User: The target is a GIY-YIG domain-containing protein from Gammaproteobacteria.

Target sequence: MGTLLDLASPSLTAMTPEQQLQAALSKYSCQHIMYPPFLERRKTLPDLNWKSVPFSAESRSNVPRFRGVYAFAVALSDSKLPTNSHILYVGKAGDISSENTLWRRYYDYIVTERKNDRPRIHEMLRQWQGHLVYHYAIIDDSMGTAEIERTLLDILVPPYNRGDFSPELASLLKGANIL

Starting minibinder: MTVDQLERRSYALFFAADDLVEANGGSGKAAVKALRRRFVAIHLSKESDAEKARLLRELIPDQIALIEELRAQQ

Predicted complex (target, then binder):
């Protein structure tokens, strides 16, 4: 055993500051599909009343015990930058046959942030920690949340949704080398 | 109070009502559901924020009254 310098093998200290930055930037490089024919599908959505909270354990008390749809995003809404929202992931809570709620589903994501039980979602929640906004919309009992979620997925094709697409869309995306 | 603040108050009252319905063996579930339908109708309406706030200020006392009724059944 030598000094601490002897214990720092080249493989343990392999990255220069430039390489570290390059690796970090590649993690934050997401493919956002902005294809007008997909965006036109928004005409089939009902009017939705979107609300937002910062994604944190503390925000859960402001998430309603109602069924609905949600989206994780990096959202910019201050006077220094143009307002925008970069949607990363879309999901749903509850449906005609399910009593799940936005409030209960929200907790699953608090758990996944701490525990790697859903690796891709865990990656999203950790990588963007402190920068995520949780968008949600309550869905009336007369409408299916699954249908609305599918339409949102068809429009946005979010980078962290993989197994949530309809089989037809998933096949097309794979054939186009997007998935 | 803004629409958002009134809605958050309504959420808290629904949380309390749900807990009381469970404690009372399900008694009052239909009454809570009727108030939930009113909330959703307001929330999803195309009315102005001023009108939504007015309607929520009418709803919240009815939620409080139901909670008091449910507590009396314990």
């Amino acid at each position: 055993m030598g000094t601490l310098l002897d214990l720092a093998s080249p493989s343990l200290t392999a990255m220069t500051p430039e390489q570290q930055l390059q690796a970090a930037l590649s993690k934050y490089s997401c493919q956002h599909i902005m294809y007008p024919p997909f965006l036109e599908r928004r005409k089939t959505l009902p009017d939705l009343n979107w609300k937002s909270v910062p994604f944190s354990a503390e925000s859960r008390s402001n998430v309603p015990r109602f069924r609905g749809v949600y989206a994780f995003a990096v959202a910019l809404s201050d006077s220094k930058l143009p307002t925008n929202s970069h949607i990363l992931y879309v999901g749903k809570a509850g449906d005609i046959s399910s009593e799940n709620t936005l409030w209960r589903r929200y907790y699953d994501y608090i758990v996944t942030e701490r525990k790697n039980d859903r690796p891709r979602i865990h990656e999203m929640l950790r990588q963007w920690q402190g920068h995520l906004v949780y968008h949600y919309a309550i869905i009336d009992d007369s409408m299916g949340t699954a249908e609305i979620e599918r339409t949102l997925l068809d429009i946005l094709v979010p980078p962290y949704n993989r197994g949530d697409f309809s089989p037809e869309l998933a096949s097309l995306l794979k054939g186009a080398n997007i998935l | 109070m803004t629409v958002d603040q009134l809605e958050r108050r309504s959420y808290a009252l629904f949380f309390a009502a749900d807990d009381l319905v469970e404690a009372n063996g399900g008694s009052g579930k239909a009454a809570v559901k009727a108030l939930r339908r009113r909330f959703v109708a307001i929330h999803l309406s195309k009315e102005s924020d001023a009108e939504k706030a007015r309607l929520l200020r009418e709803l919240i006392p009815d939620q409080i009254a139901l909670i008091e009724e449910l507590r009396a059944q314990q």

All structures and outcomes here are computed predictions, untested by experiment.

The first trial changes the binder's Val40 to Ile. The valine, on helix 2, rests against the target's Phe66 and Asp140. Does this tend to improve or spoil binding?

Advisor: It is predicted to do neither. Isoleucine touches the same pair, so the extra carbon seems to fit without adding much. The starting design remains the incumbent, the best so far.

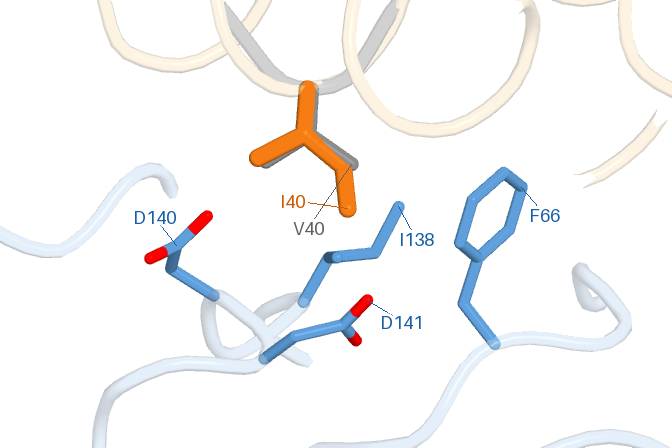
Val40 to Ile near Phe66 and Asp140, with the old side chain gray, the new one orange and target residues blue. Each close-up shows one of several predicted models, with close polar atoms joined by dashes; only those that persist from model to model count as bonds in the text.

User: Does Val40 to Arg, against those same target residues, help or hurt?

Advisor: It hurts badly in the prediction, which yields no reliable complex. Arginine could in principle pair with Asp140, but is probably too long and polar for the space beside Phe66.

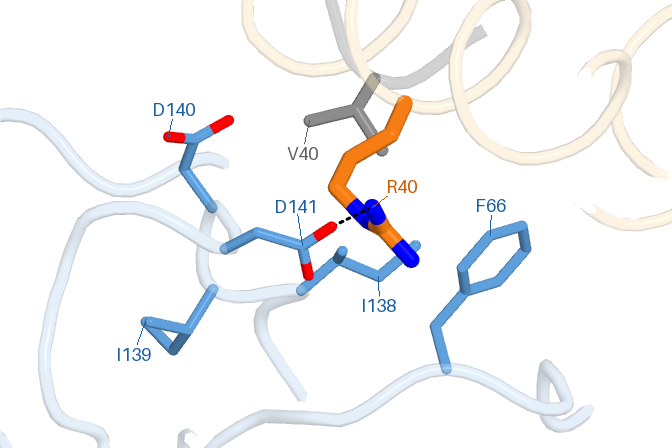
Val40 to Arg near target Phe66 and Asp140.

User: Tyr11, on helix 1, lies against the target's Pro64 and Phe66. Does Tyr11 to Trp make a stronger partner than the incumbent?

Advisor: No, a weaker one is predicted. Tryptophan keeps both contacts and also reaches the target's Asn62 and Val63, so the contacts don't explain the loss. Touching more residues need not mean fitting better.

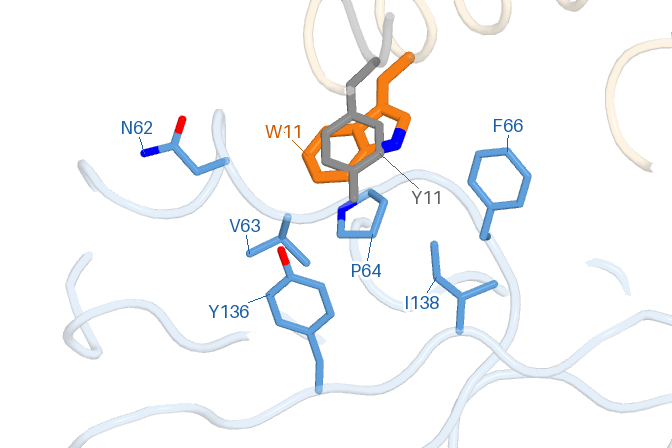
Tyr11 to Trp near target Asn62, Val63, Pro64 and Phe66.

User: Next come Arg8 to Leu, Val40 to Tyr and His43 to Asn together. On the target, Arg8 touches Asn62, Val40 touches Phe66 and Asp140, and His43 meets Asn49, Lys51 and Ile138, with a backbone hydrogen bond to Asn49. Is the set beneficial?

Advisor: No, it is predicted to be very detrimental, with no dependable binding pose. Tyrosine may crowd position 40 and asparagine may underfill position 43, but no one mutation can be blamed.

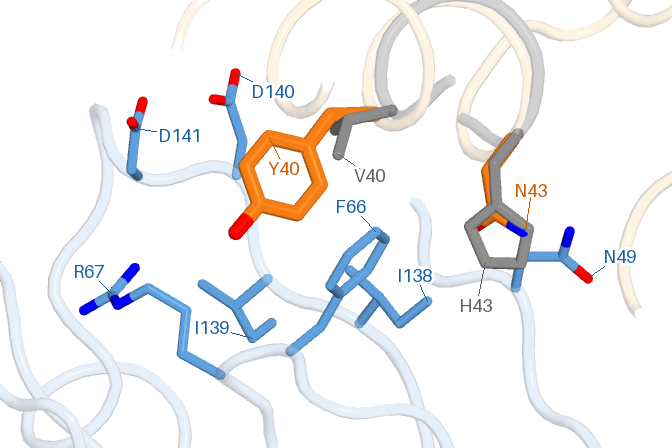
Val40 to Tyr and His43 to Asn near target Asn49, Phe66, Ile138 and Asp140.

User: Consider Arg8 to Tyr alone, where helix 1 meets the target's Asn62. Does it raise, lower or preserve binding?

Advisor: It raises predicted binding, and this becomes the incumbent. Tyr8 still lies on Asn62, while its neighbors adjust: Tyr11 leaves the target's Phe66, touches Asn62 and hydrogen-bonds to Tyr136, and Phe15 reaches the target's Ser61. The flat ring may seat the helix better than a flexible arginine does.

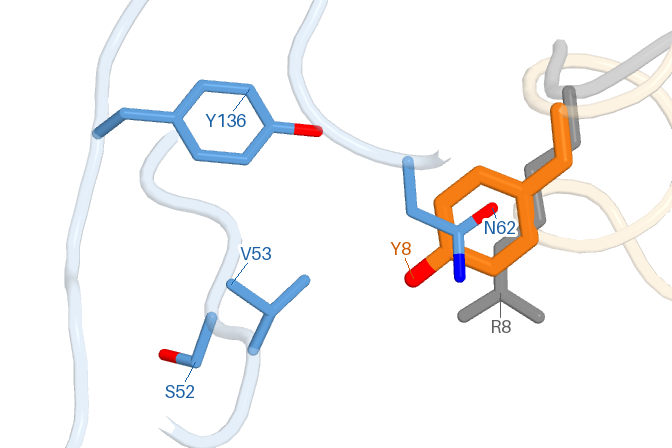
Arg8 to Tyr near target Asn62 and Tyr136.

User: Arg36, on helix 2, hydrogen-bonds to the backbone of the target's Arg65 and leans on Phe66. Is Arg36 to Ile a gain-of-binding variant?

Advisor: No, it is expected to lose a great deal of binding, and no convincing pose emerges. Isoleucine is shorter and its side chain cannot donate a hydrogen bond, which probably removes an anchor.

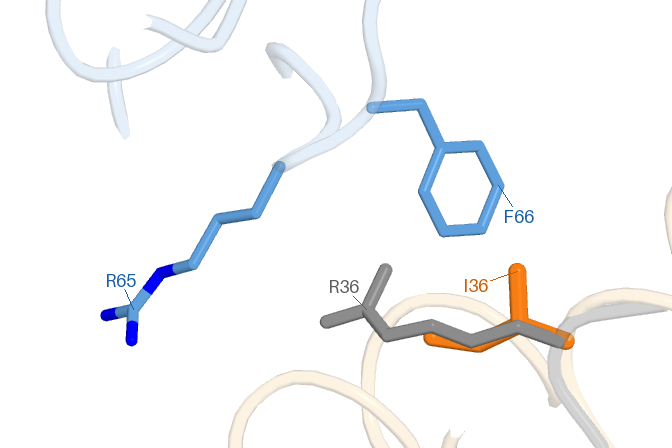
Arg36 to Ile near target Arg65 and Phe66.

User: In the incumbent, Asp18 on helix 1 forms a salt bridge with the target's Arg65. Does Asp18 to Glu improve or spoil binding?

Advisor: It improves modelled binding and is carried forward. The salt bridge persists, and Phe15 gains contact with the target's Pro64. The longer acid may reach Arg65 more comfortably, letting the helix settle.

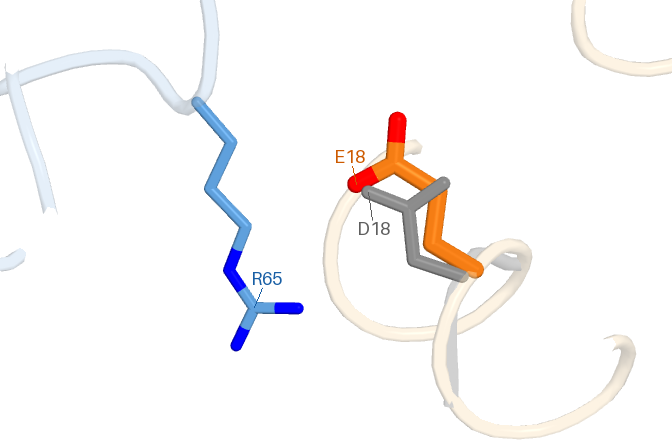
Asp18 to Glu near target Arg65.

User: Now Arg36 to Ala, His43 to Phe and Lys52 to Tyr. Arg36 holds the target's Arg65 backbone and Phe66, His43 meets Asn49, Lys51 and Ile138, and Lys52, on helix 3, only grazes Asn49. Do they help or hurt?

Advisor: They hurt severely in the prediction, leaving the pose uncertain. Losing the hydrogen bond from position 36 is a plausible cause, as with isoleucine, though the other mutations may contribute.

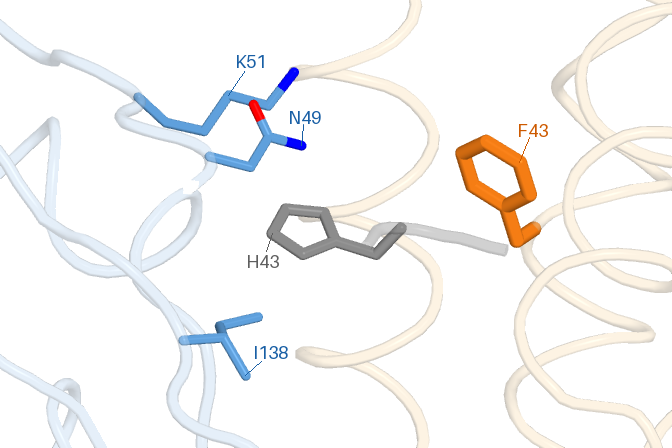
His43 to Phe, laid onto the earlier design's pose, near target Asn49, Lys51 and Ile138.

User: Glu7 and Glu18 form salt bridges with the target's Lys51 and Arg65, respectively, and Leu44 touches its Asp140. Do Glu7 to Val, Glu18 to Gly and Leu44 to Phe make a stronger partner?

Advisor: No, a much weaker one is predicted, with no trustworthy pose. Both acids disappear, glycine tends to loosen helices, and phenylalanine adds bulk. Their effects cannot be separated here.

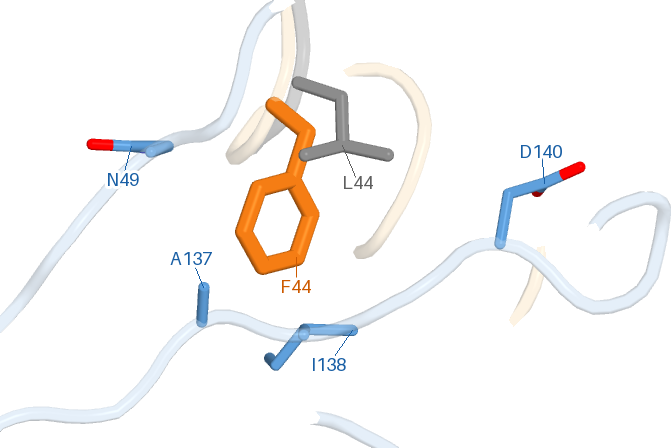
Leu44 to Phe, laid onto the earlier design's pose, near target Ile138 and Asp140.

User: Tyr8 rests on the target's Asn62. Can Tyr8 to Ala be regarded as beneficial?

Advisor: No, it is computed to be highly detrimental. Alanine makes no lasting contact, and Tyr11 loses the target's Asn62 and Val63 along with its hydrogen bond to Tyr136. This suggests that the ring at position 8 supports its neighbor.

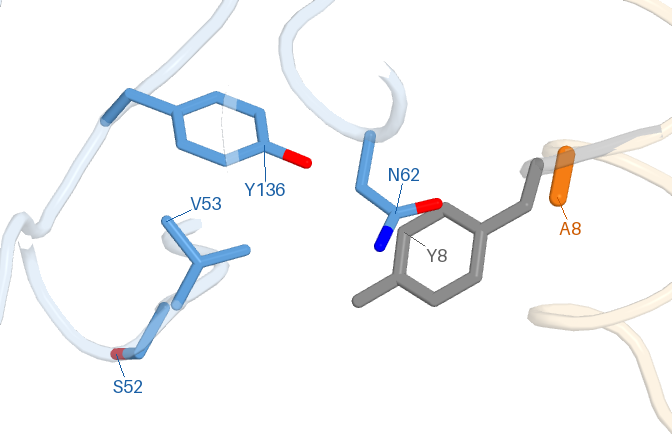
Tyr8 to Ala near target Asn62 and Tyr136.

User: Consider Arg37 to Lys, a helix 2 position with no consistent target contact. Does it raise, lower or preserve binding?

Advisor: It preserves predicted binding. Lysine keeps the charge and likewise stays clear of the target. The incumbent retains Arg37.

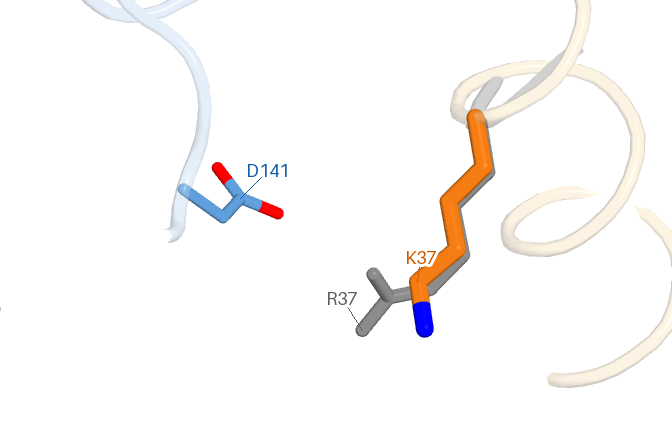
Arg37 to Lys, shown with target Asp141.

User: Is Tyr8 to Ser, again replacing the ring on the target's Asn62, a gain-of-binding variant?

Advisor: No, a large loss is predicted. Serine does hydrogen-bond to Asn62, but Tyr11 lets go of the target's Val63 and Tyr136, and Phe15 of Pro64. That new bond apparently cannot replace the ring's packing.

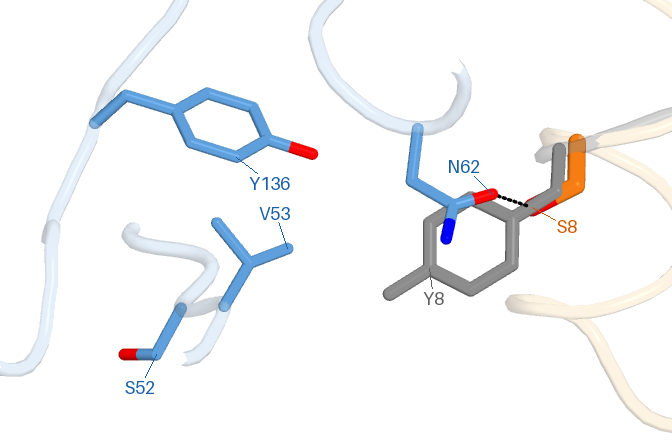
Tyr8 to Ser near target Asn62 and Tyr136.

User: Does Val40 to Ala, beside the target's Phe66 and Asp140, improve or spoil binding?

Advisor: It spoils modelled binding badly. Alanine holds on to neither residue, and Phe15 loses the target's Pro64. A methyl group seems too small to fill this site.

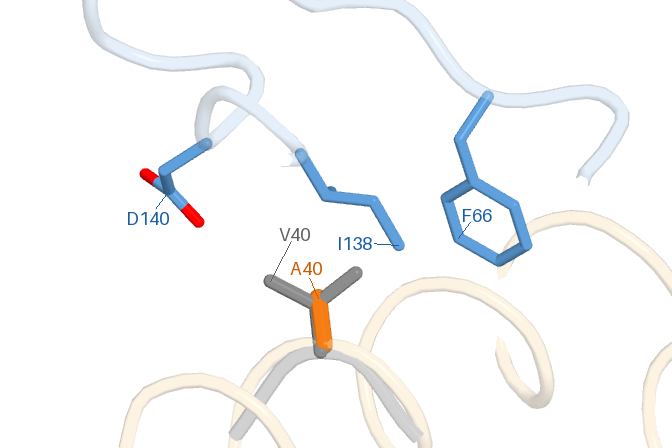
Val40 to Ala near target Phe66 and Asp140.

User: Next are Arg36 to Lys, Val40 to Ile and Glu47 to Leu. Arg36 engages the target's Arg65 backbone and Phe66, Val40 touches Phe66 and Asp140, and the binder's Glu47, in a loop, has no stable partner on the target. Do they help or hurt?

Advisor: They help in the prediction, and all three enter the incumbent. Lys36, still a long hydrogen-bond donor, keeps arginine's contacts, and Ile40 keeps valine's. Leu47 stays off the target, while Glu18 now lies against Arg65 without the salt bridge. These contacts offer no clear explanation for the gain.

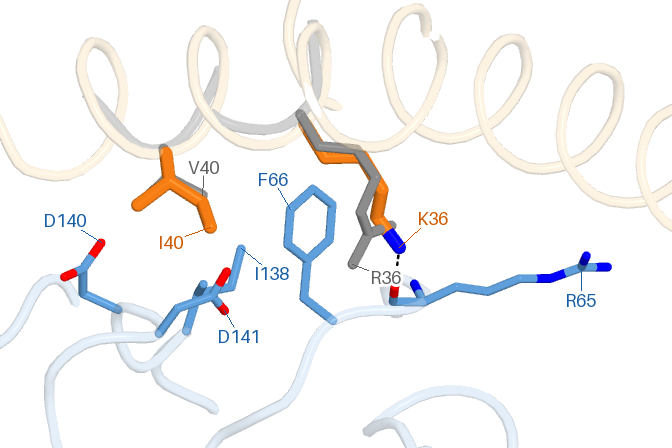
Arg36 to Lys and Val40 to Ile near target Arg65, Phe66 and Asp140.

User: Asp4, early in helix 1, forms a salt bridge with the target's Lys51. Does Asp4 to Tyr make a stronger partner?

Advisor: No, a far weaker one is expected, and the binder finds no well-defined placement. A bulky neutral ring cannot supply the charge pairing that probably secures this end of the helix.

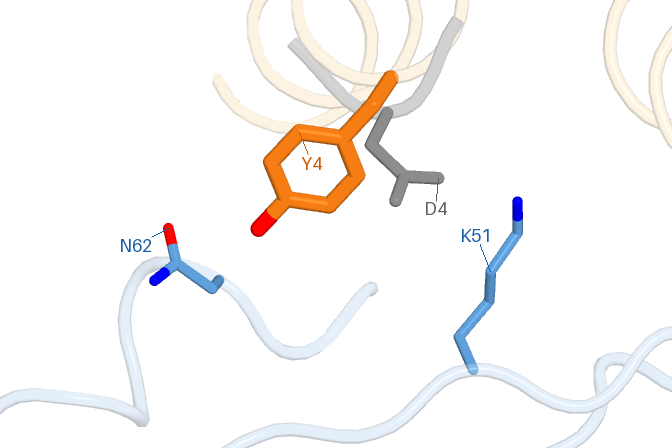
Asp4 to Tyr near target Lys51 and Asn62.

User: Phe14 touches the target's Phe66, Glu18 touches Arg65, and His43 hydrogen-bonds to Asn49 and contacts Ile138. Are Phe14 to Tyr, Glu18 to Lys and His43 to Tyr beneficial together?

Advisor: No, they are predicted to be strongly detrimental, giving no credible complex. Lysine may repel Arg65, and either tyrosine could crowd its site, but the cause is not isolated.

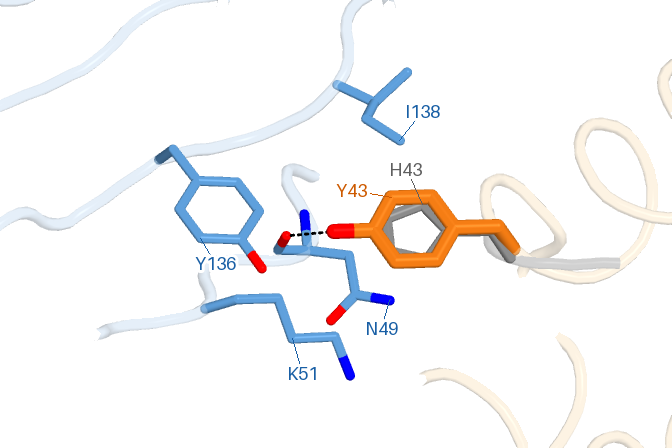
His43 to Tyr near target Asn49, Lys51 and Ile138.

User: Consider reverting Ile40 to Val, against the target's Phe66 and Asp140. Does it raise, lower or preserve binding?

Advisor: It preserves computed binding, with the same contacts, so Ile40 stays. The earlier three-mutation gain therefore probably comes from Lys36, Leu47 or both.

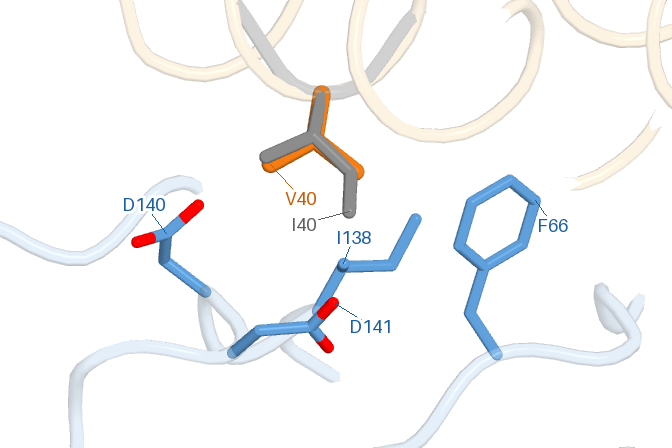
Ile40 to Val near target Phe66 and Asp140.

User: Tyr8 now touches both Lys51 and Asn62 of the target. Is reverting Tyr8 to Arg a gain-of-binding variant?

Advisor: No, predicted binding falls sharply. Arginine only brushes Asn62, and Tyr11 loses the target's Asn62, Val63 and Tyr136. As with alanine and serine, removing the ring seems to unsettle that neighbor.

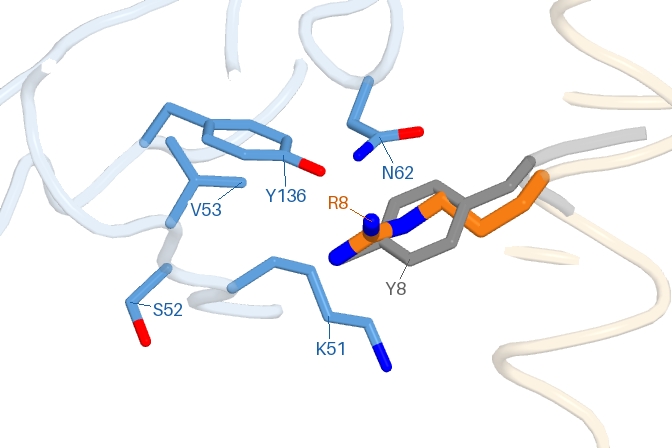
Tyr8 to Arg near target Lys51, Asn62 and Tyr136.

User: Which design is best overall, and what does this target want?

Advisor: The best carries Arg8 to Tyr, Asp18 to Glu, Arg36 to Lys, Val40 to Ile and Glu47 to Leu. It is predicted to bind far better than the start, with a confidently modelled interface.

Final sequence: MTVDQLEYRSYALFFAAEDLVEANGGSGKAAVKALKRRFIAIHLSKLSDAEKARLLRELIPDQIALIEELRAQQ

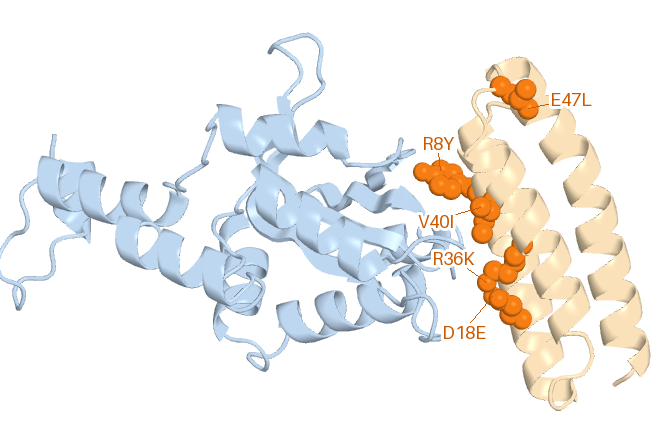
The final complex, with the target pale blue, the binder pale orange and side chains that differ from the start as orange spheres.

On helix 1, the predictions favor aromatic side chains flanked by acids. Tyr8 covers the target's Lys51 and Asn62, Tyr11 lies along Asn62 to Pro64 and hydrogen-bonds to Tyr136, and Phe15 meets Ser61, Pro64, Arg65 and Trp103. Asp4 and Glu7 pair with the target's Lys51, while Glu18 rests on Arg65 and Asp19 forms a salt bridge with it.

On helix 2, they favor lysine or arginine at 36 to reach the target's Arg65 backbone, and valine or isoleucine at 40. Both positions join Phe14 and Phe39 around the target's Phe66. His43 holds the target's Asn49 and Ile138, Leu44 touches Asp140, and Lys46 in the following loop pairs with Asp47, though none of these three is varied alone.

The predictions argue against tyrosine at 4, small residues or arginine at 8, tryptophan at 11, isoleucine at 36, and alanine or arginine at 40. Every set that replaces His43 also fares badly, so they favor keeping it, with less certainty.